# Substitutions in a minibinder against UPF0102 protein IPH23_13155

The target is UPF0102 protein IPH23_13155 from Pseudomonadota, or possibly one domain of it: MGALPQWSGAPGKRSAVKLQQRGRGADAERAAETFLLRQGLRIVARNYRTARGEIDIIADDGGTLAFVEVRMRSGNAFGGAEESIDRRKRQRIVAAACHFLASGPSAEPPCRFDAMLLTPPAPRNPDEYAVEWLRDAFRADDV

The starting design is a 63-residue helical minibinder: MSLFELLAAFLKSTDKEEKLRLVGEAMEEVRRMHRNDRDFIDDAEYEEMMEALEKRQREVEAQ

In silico complex, binder last:
């Protein structure tokens, strides 16, 4: 029984996992925001939440309104399936976008739905996520 | 047209009568969704959406 991490750490496995997931999720969203700002986009809203859904980042891309979902990529998996946003998540994003459009500014340009896939930093580069930005990752009528 | 498409068209339009039609259609779509799928749009979300759309309608009427 030399498993020191199990007995020297938090008493509840579930609580530690939730805190770690939240911390990494918030770091990924900050990295995504920083990336978009460097690309010249303006951040319109962050963590836009409604009763039915959430959008991680809403940004203005040179006159186009982008609804951005930020996702952590699995370190050992790469491909279309991991890059796609499942149907239920797409429905929730679209519902939140509808809420935003209903209550937001009076005139907006064309809209699109983006995904950003962030790969956690490697030990050699601990402070920098690898970012893949997928413009038009899905359409509102994909259901 | 989906609710998203109605709202997007509303925001793009510059014609007062078209905007009033589109917001009216969006409100009808929200009512339909609430009647048909309370698990998707519950009473709280319905209220928020209708308040937002009614505000939009008043703003267009005042133009």

The site centres on a target helix that presents C98, H99, L101 and A102, with the strand residues F67, C111 and F113 alongside. This largely nonpolar surface is bordered by two target loops, one around R52 and the other running from G104 to P110.

Helix 1 of the starting binder lays L3, F4, L7 and L11 against the nonpolar surface. Helix 3 contributes E45, E48, M49, A52, L53 and R56, and the binder loop at D39 and F40 makes backbone hydrogen bonds to target R52.

All structures and effects on binding here are computed by a prediction model, not measured. Each round makes its substitutions in the best design so far, called the reference, and is judged against it.

## Round 1: F40->W

The prediction places F40->W above the starting design. Binder F40 offers only a backbone hydrogen bond to target R52, whereas tryptophan keeps that bond and also packs against the arginine. A broad indole is a good partner for an arginine side chain, which plausibly explains the gain in this setting. The W40 variant becomes the reference.

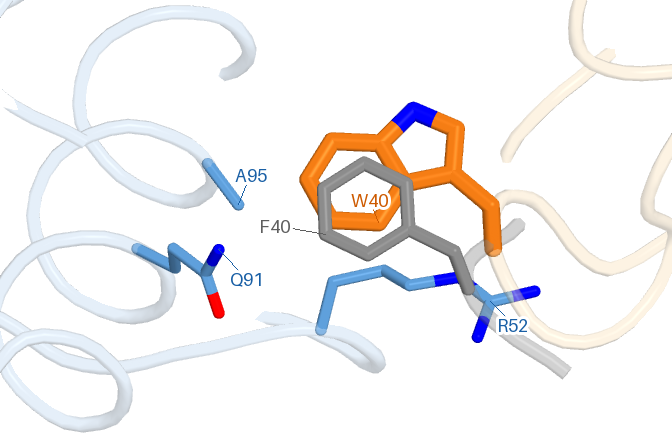
F40->W beside target R52, Q91 and A95, with the old side chain in gray, the new one in orange and target residues in blue. These views use one predicted model apiece and draw its polar contacts as dashes; only those that persist from model to model count as bonds in the text.

## Round 2: E5->S and A8->M

With E5->S and A8->M, modelled binding holds about steady. Serine removes a negative charge near target D141 but finds no lasting contact. Methionine reaches target L101, E108 and C111, where alanine only grazed L101. Binder L11 and K12 gain loop contacts, while F4 loses target A97 and L53 loses target A102. These changes may offset one another, and neither substitution is kept.

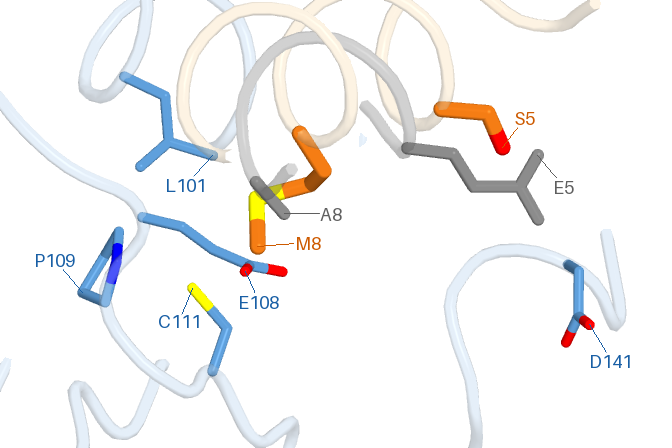
A8->M and E5->S with target L101, E108, P109, C111 and D141.

## Round 3: L3->F and A52->M

For L3->F with A52->M, the computed result is a large loss of binding. In the reference, binder L3 rests on target C98, and binder A52 sits against target A102 and S103. Both replacements are bulkier and could crowd the target helix, but the variant cannot be placed reliably, so neither can be singled out.

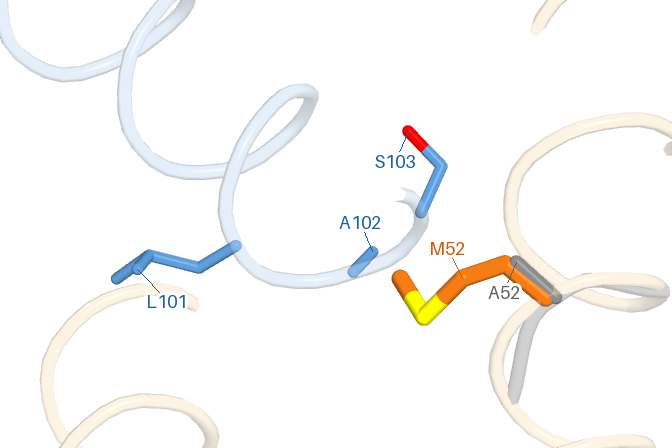
A52->M laid onto the reference pose, near target L101, A102 and S103.

## Round 4: F4->Y and L11->Y

The predicted grip of the variant with F4->Y and L11->Y loosens sharply. Binder F4 normally fills a pocket lined by target F67, V94, A97, C98, L101, C111, F113 and A140, while binder L11 leans on target L101. Burying a hydroxyl in so nonpolar a pocket is probably costly, and a ring may fit poorly at position 11. With no dependable structure for the complex, both ideas remain inferences.

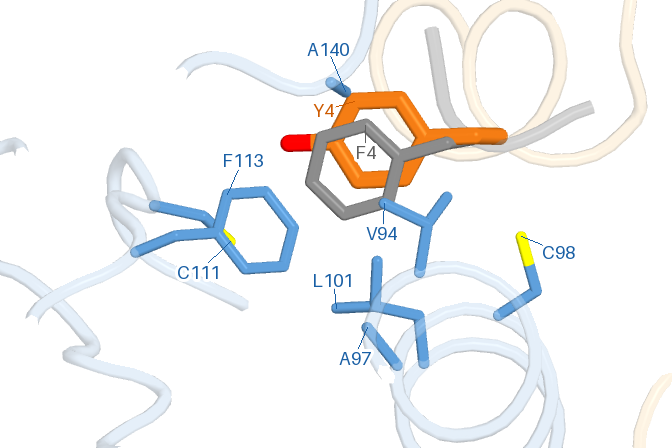
F4->Y among target V94, A97, C98, L101, C111, F113 and A140.

## Round 5: E5->Y

For the binder carrying E5->Y, predicted association is roughly on par with the reference. Tyrosine removes the like-charge pairing with target D141, packs against A140 and D141, and hydrogen bonds to both the side chain and backbone of that aspartate. The contacts look better and do not explain the flat result. E5 stays.

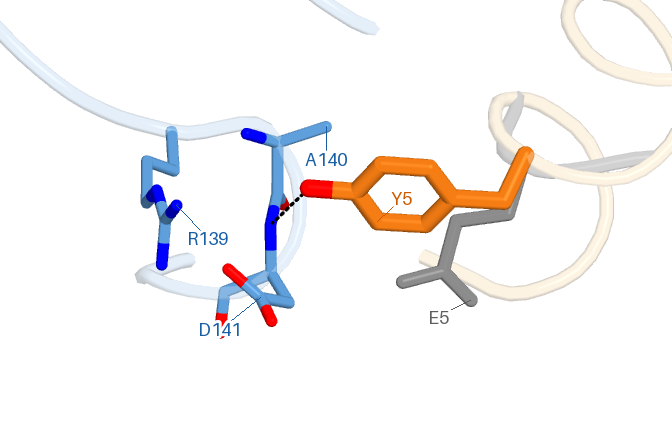
E5->Y beside target R139, A140 and D141.

## Round 6: L7->I and A8->K

The calculation puts L7->I with A8->K far above the reference. Isoleucine covers the same target residues as leucine did: C98, L101 and A102. The more visible change is at binder position 8, where lysine lies along target E108, forms a salt bridge with it and hydrogen bonds to the backbone of P109. Alanine had neither the reach nor the charge for this.

Binder L11, K12 and E48 also pick up contacts with target P105, E108 and T50, respectively, although some others go, including the packing of binder W40 on target R52. The lysine looks the likelier source of the gain, but this round does not separate the pair. Both are carried forward, giving a reference with I7, K8 and W40.

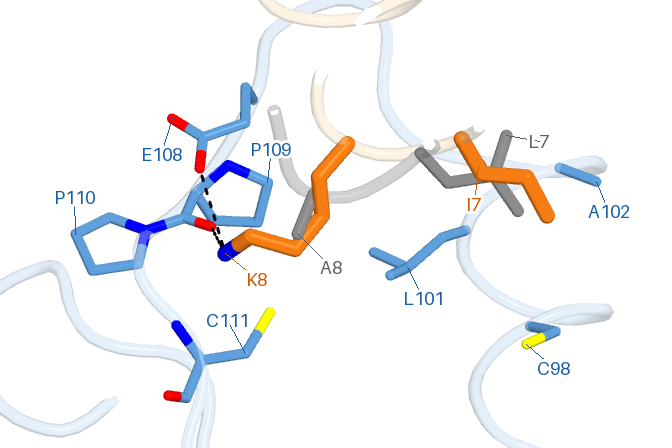
L7->I and A8->K with target C98, L101, A102 and E108 through C111.

## Round 7: L3->D, L11->I and L53->I

With L3->D, L11->I and L53->I, binding drops steeply in the model, and no trustworthy arrangement emerges. Aspartate puts a charge where binder L3 covered target C98. Isoleucine changes the shape that binder L11 presented to target L101, P105 and E108, while binder L53 had only skimmed target A102. The charge is a natural suspect, though the other substitutions could contribute.

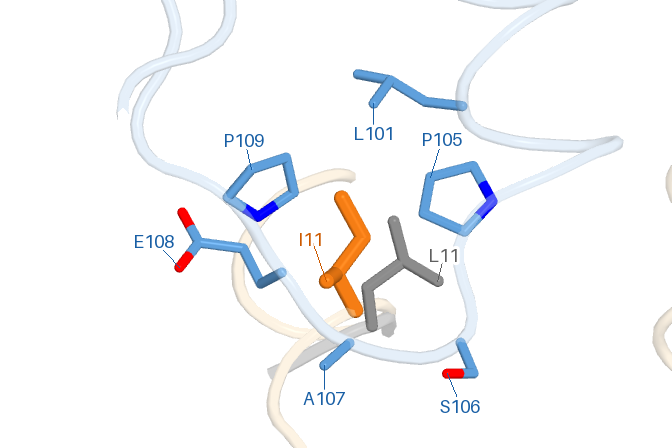
L11->I superimposed on the reference pose, with target L101 and P105 through P109.

## Round 8: I7->P, L11->V and E48->K

For I7->P, L11->V and E48->K together, the predicted outcome is a heavy loss, with the binder's position left uncertain. Proline probably disturbs helix 1 just where I7 meets target C98, L101 and A102, and valine shortens the reach of position 11. Lysine reverses the charge of binder E48, which had contacted target T50, A51 and H99 and hydrogen bonded to the A51 backbone. Any of these could do harm.

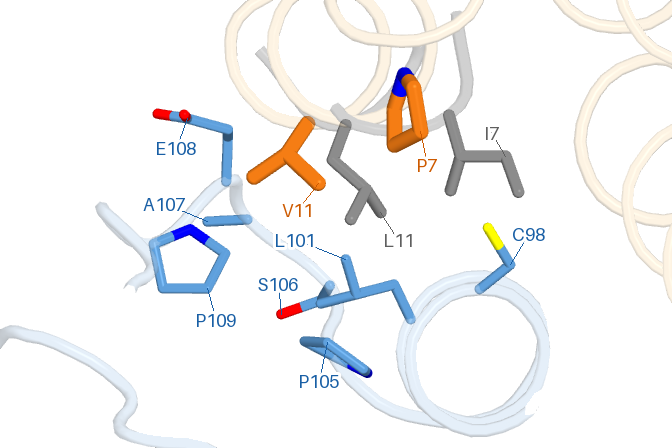
I7->P and L11->V laid onto the reference pose, with target C98, L101 and P105 through P109.

## Round 9: A52->E and R56->G

With A52->E and R56->G, the binder's hold is expected to weaken greatly. Binder R56 hydrogen bonds to the backbone of target L101, A102 and P105, where the end of the helix offers carbonyls well suited to an arginine. Glycine cannot do this, and glutamate adds bulk and charge where binder A52 lightly brushed the same helix. No convincing complex is available to show which matters more.

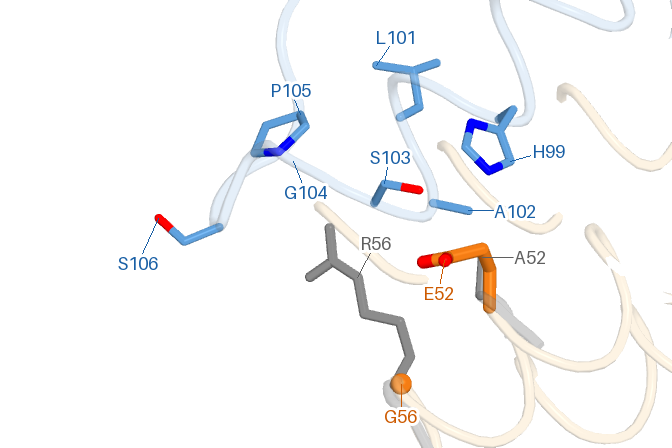
R56->G and A52->E overlaid on the reference pose, with target H99 and L101 through S106.

## Round 10: L11->W

For the binder carrying L11->W, computed association is strongly disfavored. Leucine fits against target L101, P105 and E108. Tryptophan spreads along the target loop from P105 to E108 and hydrogen bonds to the L101 backbone, but binder K8 loses its packing and salt bridge with target E108 and its bond to P109. The large ring appears to win its contacts at the expense of a more valuable neighbour.

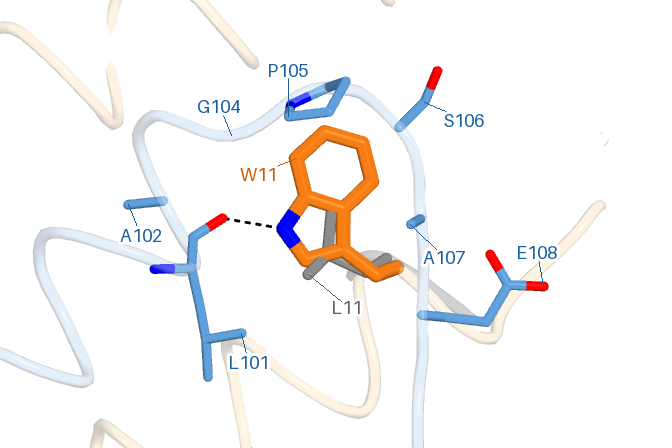
L11->W against target L101, A102 and G104 through E108.

## Round 11: I7->W and K8->H

The model ranks I7->W with K8->H far below the reference and cannot settle on a bound arrangement. Tryptophan may be too large for the space that binder I7 occupies against target C98, L101 and A102. Histidine, shorter than lysine and mostly neutral, is also unlikely to preserve the salt bridge to target E108.

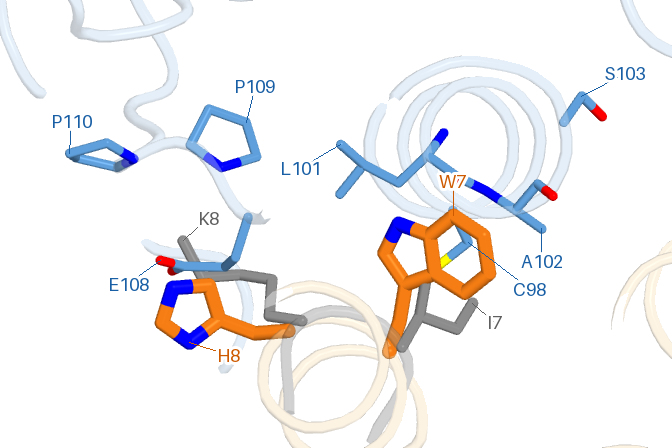
I7->W and K8->H laid onto the reference pose, with target C98, L101 through S103 and E108 through P110.

## Round 12: K8->G

With K8->G, predicted binding falls a long way. Glycine makes no stable contact, so the links to target E108 and P109 vanish, and binder E45 and E48 lose some packing too. Because I7 is still present, this shows that position 8 matters in its own right. Glycine may also destabilize the helix, so the loss need not be purely electrostatic.

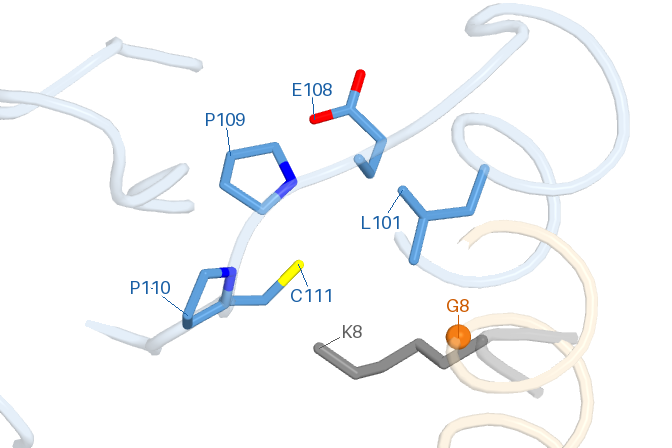
K8->G with target L101, E108, P109, P110 and C111.

## Round 13: D39->N

For D39->N, the computed result is near parity with the reference. The binder's aspartate only grazes target R52 in this background, and asparagine is similarly marginal against target Q91. The charge at this loop position seems to matter little, and D39 is retained.

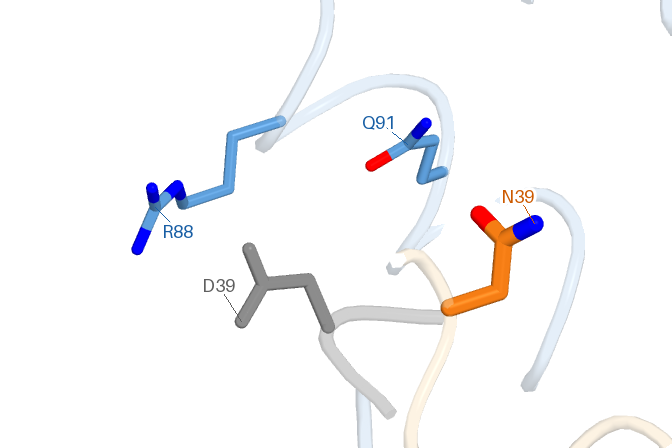
D39->N near target R88 and Q91.

## Round 14: L11->K

The modelled grip of the L11->K variant slackens greatly. Lysine still lies against target L101 and E108 and adds hydrogen bonds to the backbone of L101, G104 and S106. However, it gives up leucine's packing on target P105, and binder K8 loses its bond to target P109. The new bonds may not repay the cost of partly burying a charge.

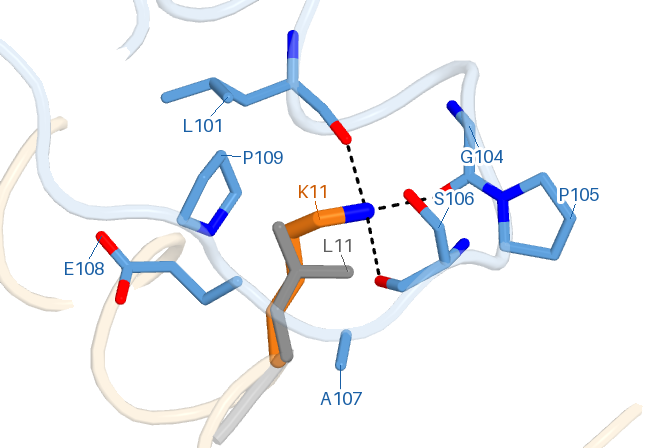
L11->K beside target L101 and G104 through P109.

## Round 15: L11->G, D39->L and M49->L

With L11->G, D39->L and M49->L, association is predicted to be much less favorable. Binder position 39 stays peripheral, and L49 meets target C98 and H99 as methionine did. Glycine gives up the packing of L11, barely reaching target S106 and E108, and binder K8 loses its salt bridge. That points toward position 11, although the combination cannot prove it.

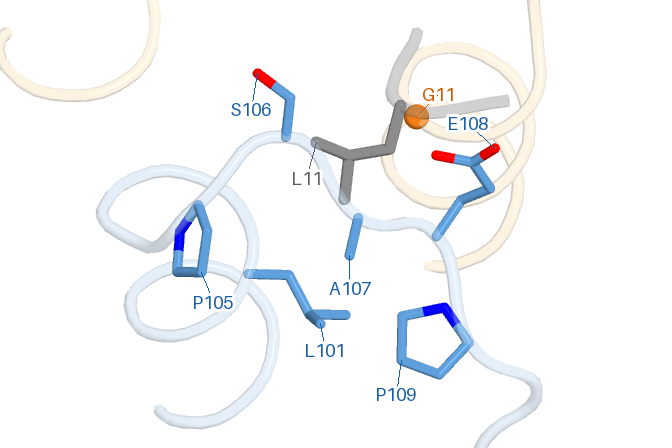
L11->G with target L101 and P105 through P109.

## Round 16: K8->I, E48->L and A52->L

The prediction places K8->I, E48->L and A52->L together far beneath the reference. Binder I8 touches target L101 in place of E108 and P109. Binder L48 keeps target H99 but loses T50 and A51, while L52 presses more fully on target A102 and S103. Binder I7 and R56 both lose packing on target A102. The added nonpolar surface seems a poor exchange for the salt bridge and hydrogen bonds.

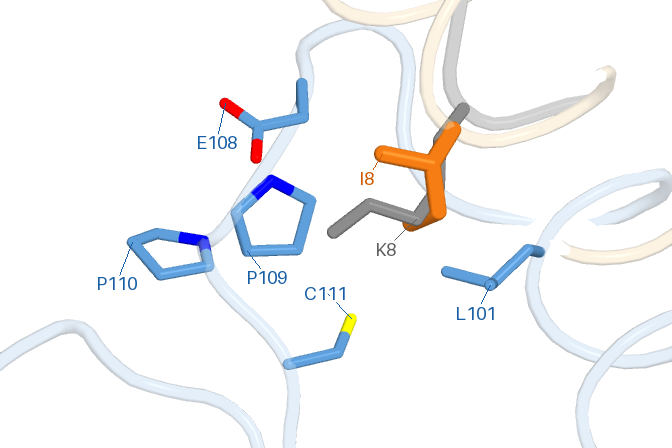
K8->I with target L101 and E108 through C111.

## Round 17: K8->Q

With K8->Q, binding drops in the model. Glutamine is long, polar and comfortable in a helix, yet it only brushes target L101, E108, P109 and C111, replacing neither the salt bridge nor the backbone bond. The loss is milder than with glycine, but it suggests that lysine's charge and reach both count.

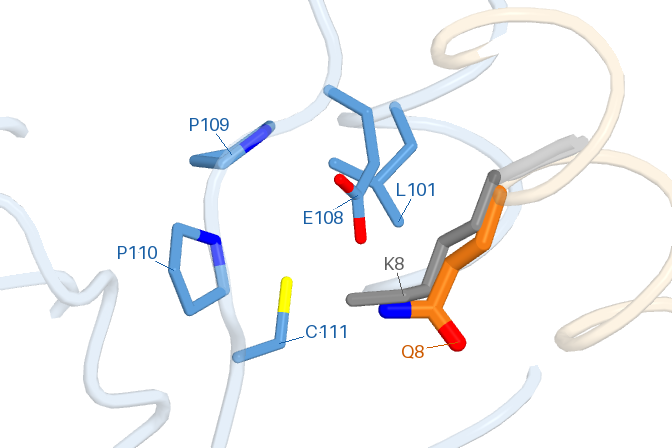
K8->Q near target L101, E108, P109, P110 and C111.

## Round 18: K12->H, W40->F and I41->Y

For K12->H, W40->F and I41->Y, the computed result is a gain in binding. Histidine keeps lysine's packing on target E108 and adds a hydrogen bond to it. Binder W40 had retained only its backbone bond to target R52; phenylalanine keeps this and also packs against target R52, Q91, R92 and A95. Binder I41 barely reached the target, and Y41 has no persistent contact. Nearby, binder D42 gains a salt bridge to target R52, and E45 a hydrogen bond to target T50.

Since phenylalanine ranked below tryptophan in round 1, the preference at position 40 may depend on its surroundings, or the other substitutions may carry the gain. All three enter the reference.

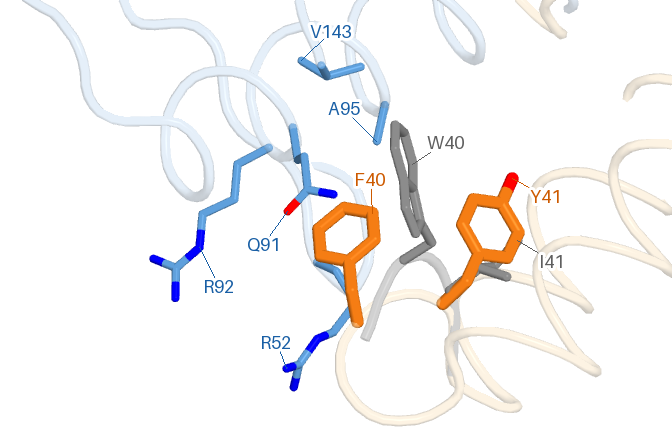
W40->F and I41->Y with target R52, Q91, R92, A95 and V143.

## Round 19: F40->Y and A44->F

The predicted grip of the variant with F40->Y and A44->F loosens. Tyrosine adds a hydrogen bond to target R52 but no longer packs on R92 or A95. Binder D39 loses its backbone bond to that same R52, and D42 loses its salt bridge. Binder position 44 scarcely meets target A51 with either side chain. The hydroxyl may upset the network around R52, though an effect of F44 is not excluded. Neither is kept.

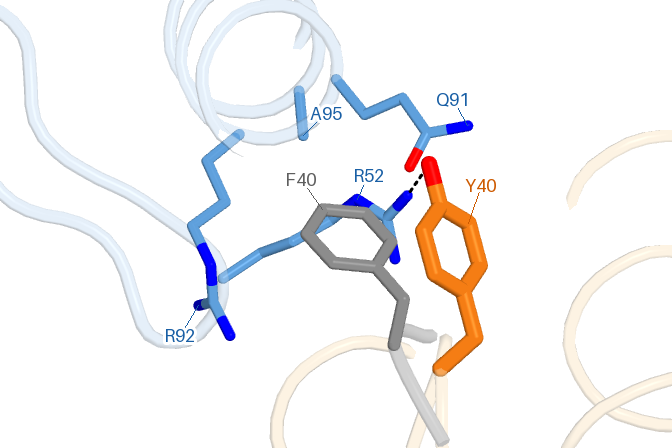
F40->Y beside target R52, Q91, R92 and A95.

## The resulting design

The best design is the one from round 18: MSLFELIKAFLHSTDKEEKLRLVGEAMEEVRRMHRNDRDFYDDAEYEEMMEALEKRQREVEAQ

It differs from the start by L7->I, A8->K, K12->H and I41->Y, with position 40 back at phenylalanine. Its predicted binding is far better than that of the start, and its interface is modelled with confidence.

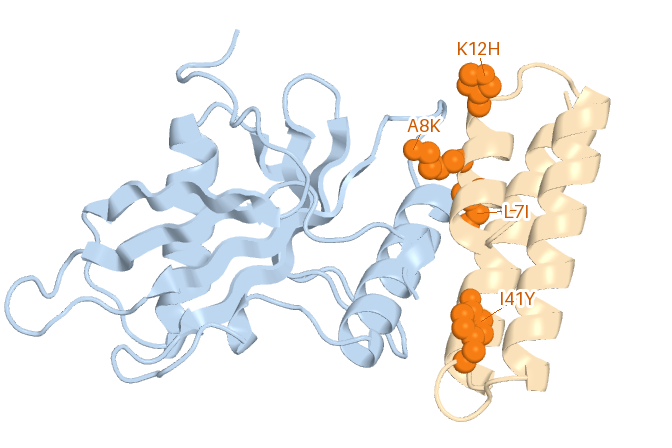
The whole final complex, with the target in pale blue, the binder in pale orange and side chains that differ from the start as orange spheres.

## What this target wants from a binder

The predictions favor a closely fitted nonpolar face on binder helix 1, with L3 and I7 over the target helix and F4 in the pocket by target C111 and F113. Single substitutions give the firmest evidence at binder positions 8 and 11. Lysine at 8, paired with target E108, outranks glutamine and glycine, and leucine at 11 far outranks tryptophan and lysine.

Elsewhere the support comes mostly from combined substitutions. The favored binder has H12 bonded to target E108, an aromatic residue at 40, and acidic D42, E45 and E48 facing the target's R52 loop. It also keeps nonpolar M49 and small A52 against the target helix, with R56 bonding to the backbone at that helix's end.

The predictions disfavor variants that bring charge, proline, glycine or larger rings into the nonpolar face, or that strip away the polar links around it. They are largely indifferent to the substitutions tried at binder position 5 and to D39->N. An added contact does not by itself improve predicted binding, particularly when it comes at the cost of a neighbour's salt bridge.